The target was a MarR family protein from Leptospira: MADSSSKKLSRKEILESVMMAIREMSALSVIISQTVAEKVGINSTDMECGDFLHMYGPMTAGKLAELSGLTTGAITGVIDRLEKANVAKREPDPSDRRKVLVVPCYKRVKEFESHYASLGKSASEALERYSTEQLNTFLSISRDMISISQTEIKHMREVE

The starting design was an 89-residue minibinder: MMYWFGVMMAKFLLDGDGKKDDEFSVILGQLLFHVLSGGNLKDLAERVKRYADVNDDERAFLDELLDAIDDELSDEEIIEIIREFTRRR

Computed backbone of the complex, before any changes:
Amino acid sequence: MADSSSKKLSRKEILESVMMAIREMSALSVIISQTVAEKVGINSTDMECGDFLHMYGPMTAGKLAELSGLTTGAITGVIDRLEKANVAKREPDPSDRRKVLVVPCYKRVKEFESHYASLGKSASEALERYSTEQLNTFLSISRDMISISQTEIKHMREVE
Amino acid sequence: MMYWFGVMMAKFLLDGDGKKDDEFSVILGQLLFHVLSGGNLKDLAERVKRYADVNDDERAFLDELLDAIDDELSDEEIIEIIREFTRRR
């Protein structure tokens, strides 16, 4: 009988490989984010906070701290570094001048594009090589992993 | 959360050949990414109008987009507005 090199992988072997691929993809995405943050001149935590501001728009330092899982004290340093890096800016809240909003700064859009352009293009081209059926399957699996992660983060935070 | 990676994926979805590679192409990617991911689309469009150096066609497109958001057009309708502008520019 032919050896394993001429046979398709068993279900157990495929599950093991998928598990290892998921773990490695997760580790590499952290490294990618850290690498870009270093090129921009901020740390990974600062990068994540900047991303929240770009995604959700202006917010108070307190709300940003809440989203990021940071203390009120820690967020002040993050905002200072984001301002120095031209990624974010403090502005008075027009509806309550005693309050300060942190707002996204768009001066470095082209620089962020330059760091992610190749990855975005390569990832898009890779996905285009797959059939609709393969992509639908990947989407279903990805949605399951997302849901599991969100549930477990919530659980971890409640078990304090 | 790799926000800018999502933006660049969306930019490529709009213009697969990457024939246009200017600052507004990235902005179009951001707009699409916000629609697809539930980001604050109105805030982004308003900030682009206020802060970016946009030409007359780009300003008219942003006005059309903001009107569509205010009229509560569907995500699909908003995406088509973005795609139509991308094709004709």

The site was largely helical. The binder's N-terminus and first helix lay between two stretches of the target, one carrying D51, H54 and M55, the other running from V109 to S124. Its second helix also met target M55 and V109, and its third reached target loop residues P58 and Y106. All structures and binding outcomes here were computed, and none was tested by experiment.

Each step was compared with the baseline, the best design up to that point.

## Step 1: W4M

Binder W4, in the first helix, rested against target H54, V109, F112 and Y116. Adding W4M was predicted to weaken binding, and the mutation was dropped. Methionine kept only Y116, and binder M1 lost touch with target M55. The flexible chain probably could not cover the surface that the broad indole ring had spanned.

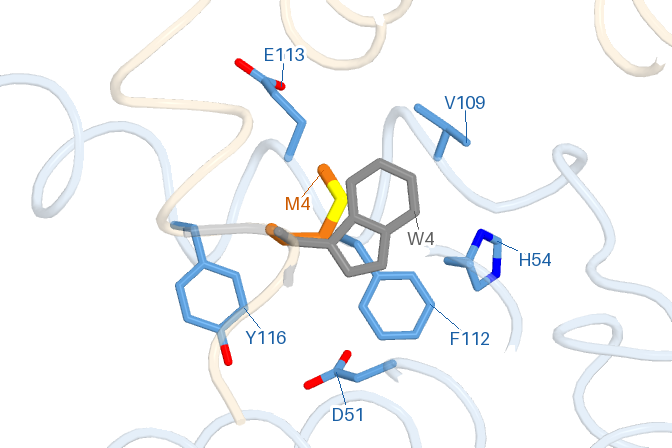
W4M, with the old side chain in gray, the new one in orange, and target residues including H54, V109, F112 and Y116 in blue. The close-ups each come from a single predicted structure, whose polar contacts are dashed; the description keeps to bonds found in a majority of the models.

## Step 2: S37W

Binder S37, in the second helix, only grazed target M55. The S37W form was predicted to grip the target about as tightly, so the baseline stood. Tryptophan made the same glancing contact, suggesting that extra bulk had little to rest against here.

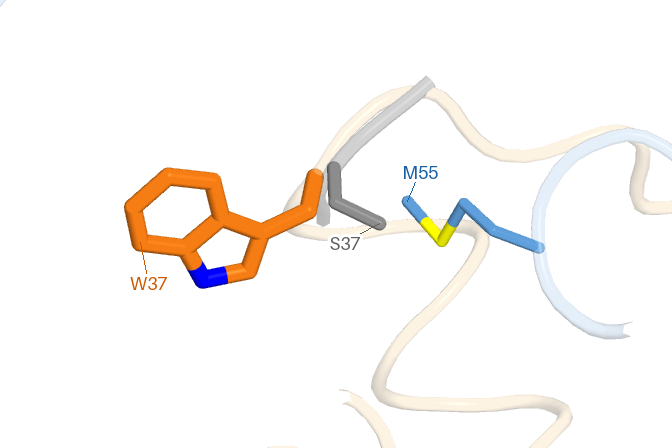
S37W beside target M55.

## Step 3: S37F

The same binder serine at the edge of target M55 became phenylalanine. With S37F introduced, predicted binding held steady, and serine stayed. The ring hardly reached M55, while binder R47 traded its contact with target P58 for a hydrogen bond to the backbone of target P104. Position 37 again looked peripheral.

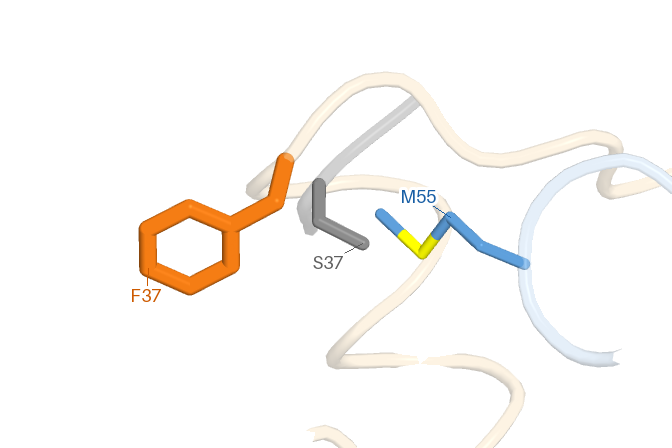
S37F beside target M55.

## Step 4: W4M + E23Y

Binder W4, which lay against target H54, V109, F112 and Y116, was mutated along with second-helix E23, which brushed target K110. The pair was predicted to make binding weaker and was set aside. M4 met target F112, E113 and Y116, Y23 reached target V109, and binder M1 lost target F52 and M55. Since W4M alone had also fared worse, the tyrosine apparently failed to make up for the missing indole.

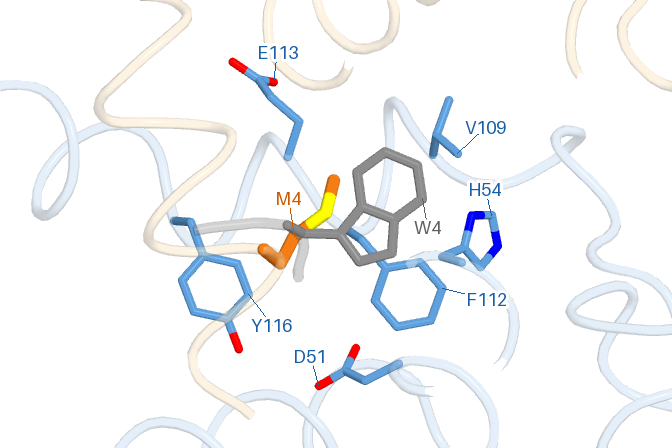
W4M among target D51, H54, V109, F112, E113 and Y116.

## Step 5: M1G

The binder's N-terminal M1 leaned on target D51, F52 and M55, with a backbone hydrogen bond to target E48. The M1G form gripped more tightly in the prediction and became the baseline. G1 made backbone hydrogen bonds to target D51 and Y116. Removing the side chain probably gave the terminus the room and flexibility to settle between these polar groups.

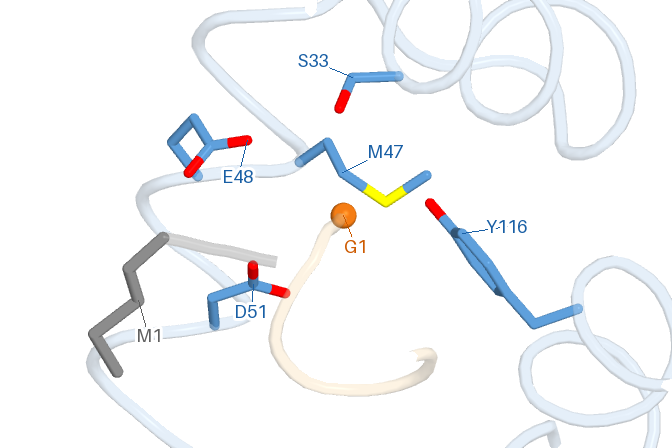
M1G, with the old binder laid onto the new pose, near target S33, M47, E48, D51 and Y116.

## Step 6: Y3H

Binder Y3, in the first helix, covered target D51, H54 and M55 and made a backbone hydrogen bond to D51. When Y3H was introduced, predicted binding declined, so tyrosine was kept. Histidine preserved the hydrogen bond and the contacts with D51 and M55 but lost H54. Its smaller, more polar ring likely covered this patch less well.

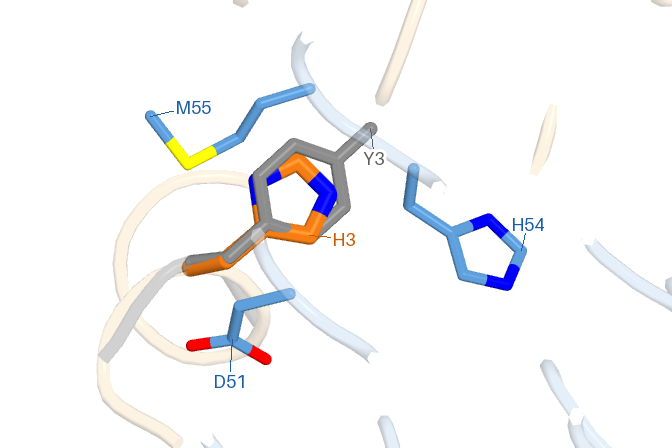
Y3H against target D51, H54 and M55.

## Step 7: F5G

Binder F5, also in the first helix, nestled among target Y116, L119, G120 and A123. Adding F5G gave weaker predicted binding, and the baseline remained. Glycine scarcely reached Y116, and gains elsewhere, including a hydrogen bond from binder W4 to target D51, did not compensate. The mutation probably left a hydrophobic patch uncovered and may also have loosened the helix.

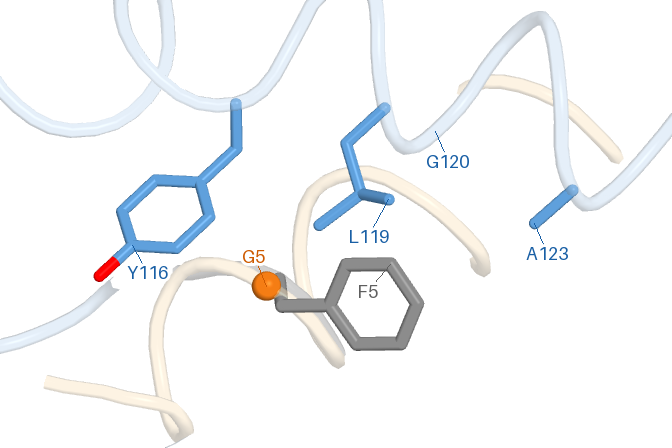
F5G facing target Y116, L119, G120 and A123.

## Step 8: Y3I

Isoleucine replaced binder Y3, the ring lying across target D51, H54 and M55. The Y3I form was predicted to grip far less tightly and was discarded. Isoleucine touched the same residues, but the backbone hydrogen bond to D51 was gone. A side chain that branches close to the backbone may have fitted poorly where a flat ring had lain.

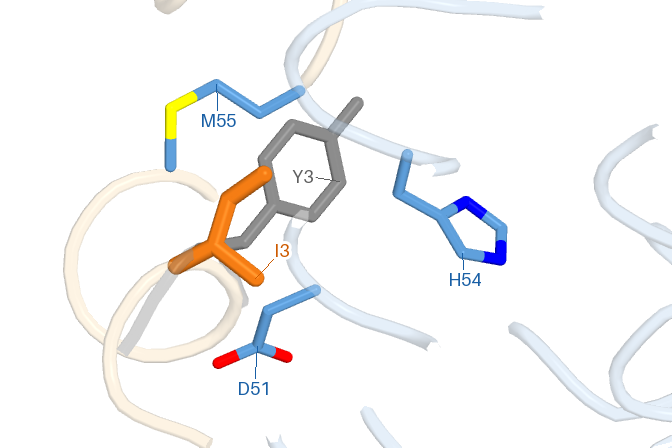
Y3I against target D51, H54 and M55.

## Step 9: H34Y

Binder H34, in the second helix, sat against target M55. With H34Y introduced into the baseline, modelled binding declined, and histidine was retained. Tyrosine formed hydrogen bonds to the backbone of target H54 and M55, but neither it nor binder F33 now nestled against M55. The new polar bonds perhaps did not repay the lost nonpolar contact.

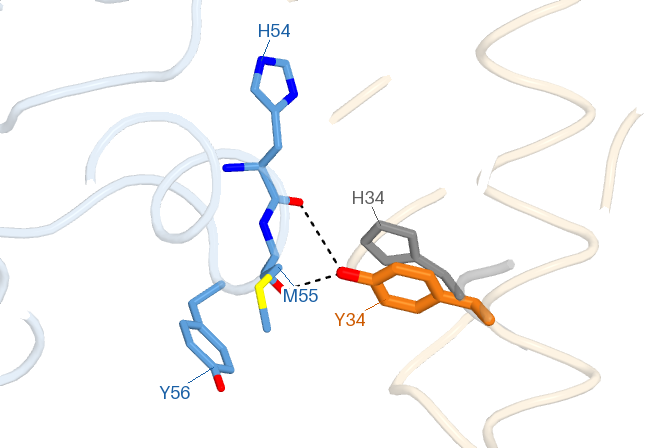
H34Y near target H54, M55 and Y56.

## Step 10: Y3Q + F12Q

Both mutations fell in the binder's first helix, where Y3 covered target D51, H54 and M55, and F12 lay along target K121, S124 and E125. Together they were expected to weaken binding, and neither was kept. Q3 hydrogen-bonded to D51 and still touched M55 but lost H54, while Q12 had only a hydrogen bond to S124. Losing aromatic surface was a plausible cause, though the cost could not be divided between the mutations.

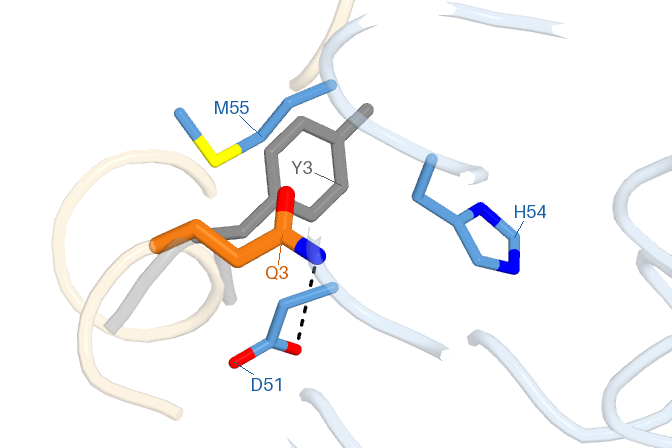
Y3Q against target D51, H54 and M55.

## Step 11: G1W + S37L

Binder G1 made backbone hydrogen bonds to target D51 and Y116, while binder S37 skimmed target M55. The G1W + S37L form gripped far less tightly in the prediction, leaving the baseline in place. W1 lost those bonds and merely brushed target S29, I32 and L119, and L37 made no lasting contact. Position 37 had tolerated larger residues, so displacement of the terminus by tryptophan was the likelier cause, although it was not tested alone.

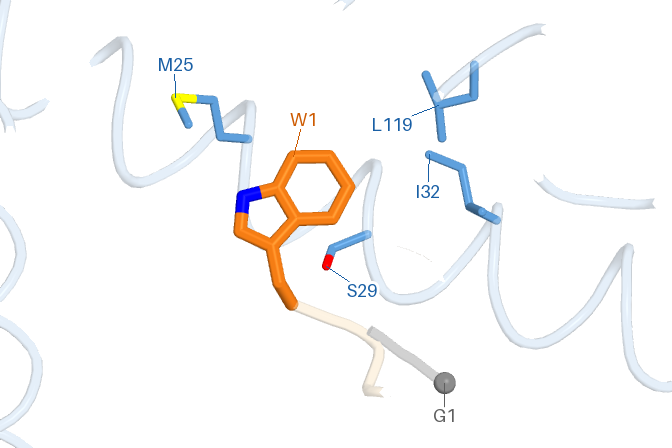
G1W, with the old binder laid onto the new pose, near target M25, S29, I32 and L119.

## Step 12: Y51I

Binder Y51, in the third helix, rested on target Y106. When Y51I was introduced, computed binding held roughly steady, and the mutation was not adopted. Isoleucine still met Y106, suggesting that this contact did not require a ring. Elsewhere, binder G1 gained backbone hydrogen bonds to target S33 and E48, while the binder's salt bridges to target K110 and E113 disappeared.

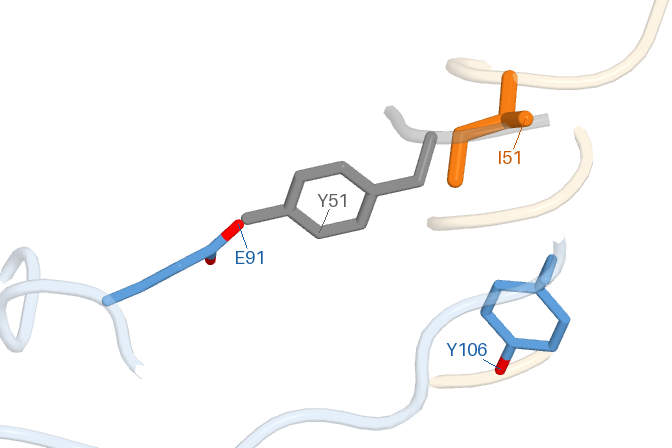
Y51I near target E91 and Y106.

## Step 13: M8A

Binder M8, midway along the first helix, pressed against target E113, Y116 and A117. Adding M8A was predicted to make binding far tighter, and it joined M1G in the baseline. Alanine kept E113 and Y116, while binder K11 exchanged its salt bridge with E113 for simple contact. The contacts alone did not explain so large a gain. Possibly methionine had crowded the facing helices, and small, helix-favoring alanine let them fit together.

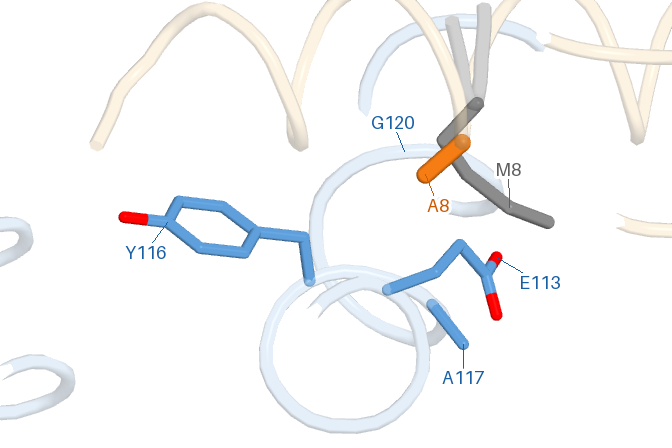
M8A facing target E113, Y116, A117 and G120.

## Step 14: N40I

Binder loop residue N40 touched target Y56, hydrogen-bonded to its backbone, and shared a backbone-to-backbone hydrogen bond with target M55. The N40I form was predicted to hold the target about as tightly, so asparagine stayed. Isoleucine lost the hydrogen bond to Y56 but kept the other interactions, which apparently did not depend on an amide side chain.

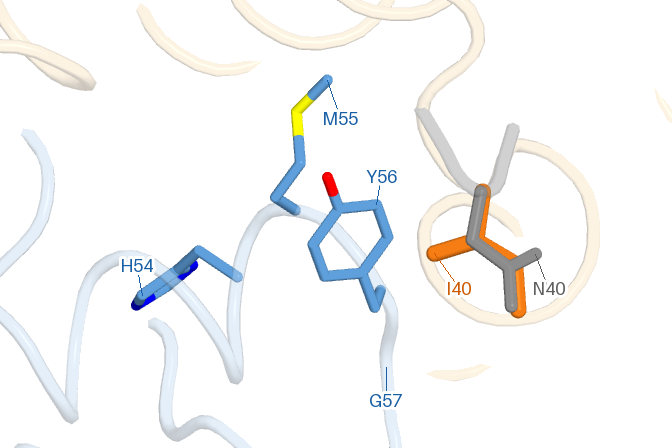
N40I beside target H54, M55, Y56 and G57.

## Step 15: R47K

In this baseline, binder R47 in the third helix formed a salt bridge with target E91 and lay against target V103 and Y106. With R47K introduced, predicted binding declined, and the mutation was dropped. Lysine touched target P58 and Y106 but lost E91 and V103. It may have carried the cost of a long, charged side chain without finding a partner for the charge.

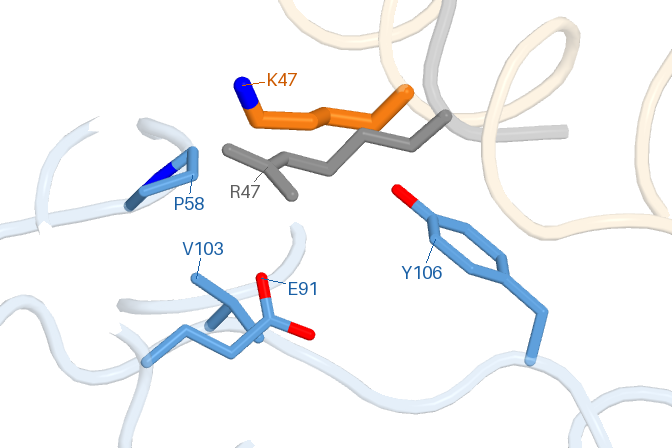
R47K among target P58, E91, V103 and Y106.

## Step 16: D43V + R47S

In the binder's third helix, D43 touched target P58, while R47 paired with target E91 and met V103 and Y106. Adding D43V + R47S was predicted to tighten binding, and both entered the baseline. V43 only grazed target Y56 and G57, and S47 hydrogen-bonded to Y106. Binder I27, R50 and Y51 gained contacts with target Y106, P94 and E91, respectively, although some hydrogen bonds to target D51, H54 and M55 were lost. The pair may have let the helix settle differently against the target, but neither mutation could be credited alone.

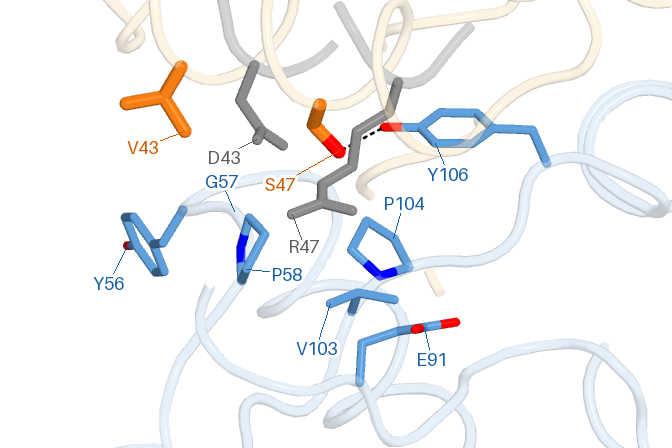
D43V + R47S near target Y56, G57, P58, E91, V103 and Y106.

## The resulting design

The best design carried M1G + M8A + D43V + R47S: GMYWFGVAMAKFLLDGDGKKDDEFSVILGQLLFHVLSGGNLKVLAESVKRYADVNDDERAFLDELLDAIDDELSDEEIIEIIREFTRRR

Its predicted binding was far better than that of the starting design, and its interface was modelled with confidence.

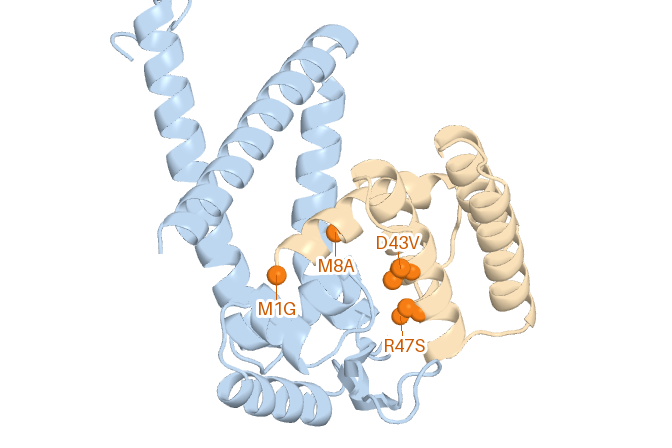
The whole final complex, with the target in pale blue, the binder in pale orange, and side chains that differ from the start as orange spheres.

## What the predictions favored

The binder's first helix carried the core of the interface, and the predictions favored aromatic side chains there: Y3 across target D51, H54 and M55, W4 between target H54 and the V109 to Y116 stretch, and F5 on target Y116, L119, G120 and A123. Binder F12 extended this face to target K121 and S124, though it was never varied alone. Beside these rings, small residues were preferred, with glycine at binder position 1 bonding through its backbone to target D51 and Y116, and alanine at position 8 facing target E113 and Y116.

Near target Y106, the predictions favored serine at binder position 47 together with valine at 43, while lysine was a poor substitute for arginine at 47. Binder positions 37, 40 and 51 tolerated the single mutations tried, without benefit. The changes to avoid were shrinking or removing the rings at binder positions 3 to 5, placing bulky residues at 1 or 8, and exchanging histidine for tyrosine at 34.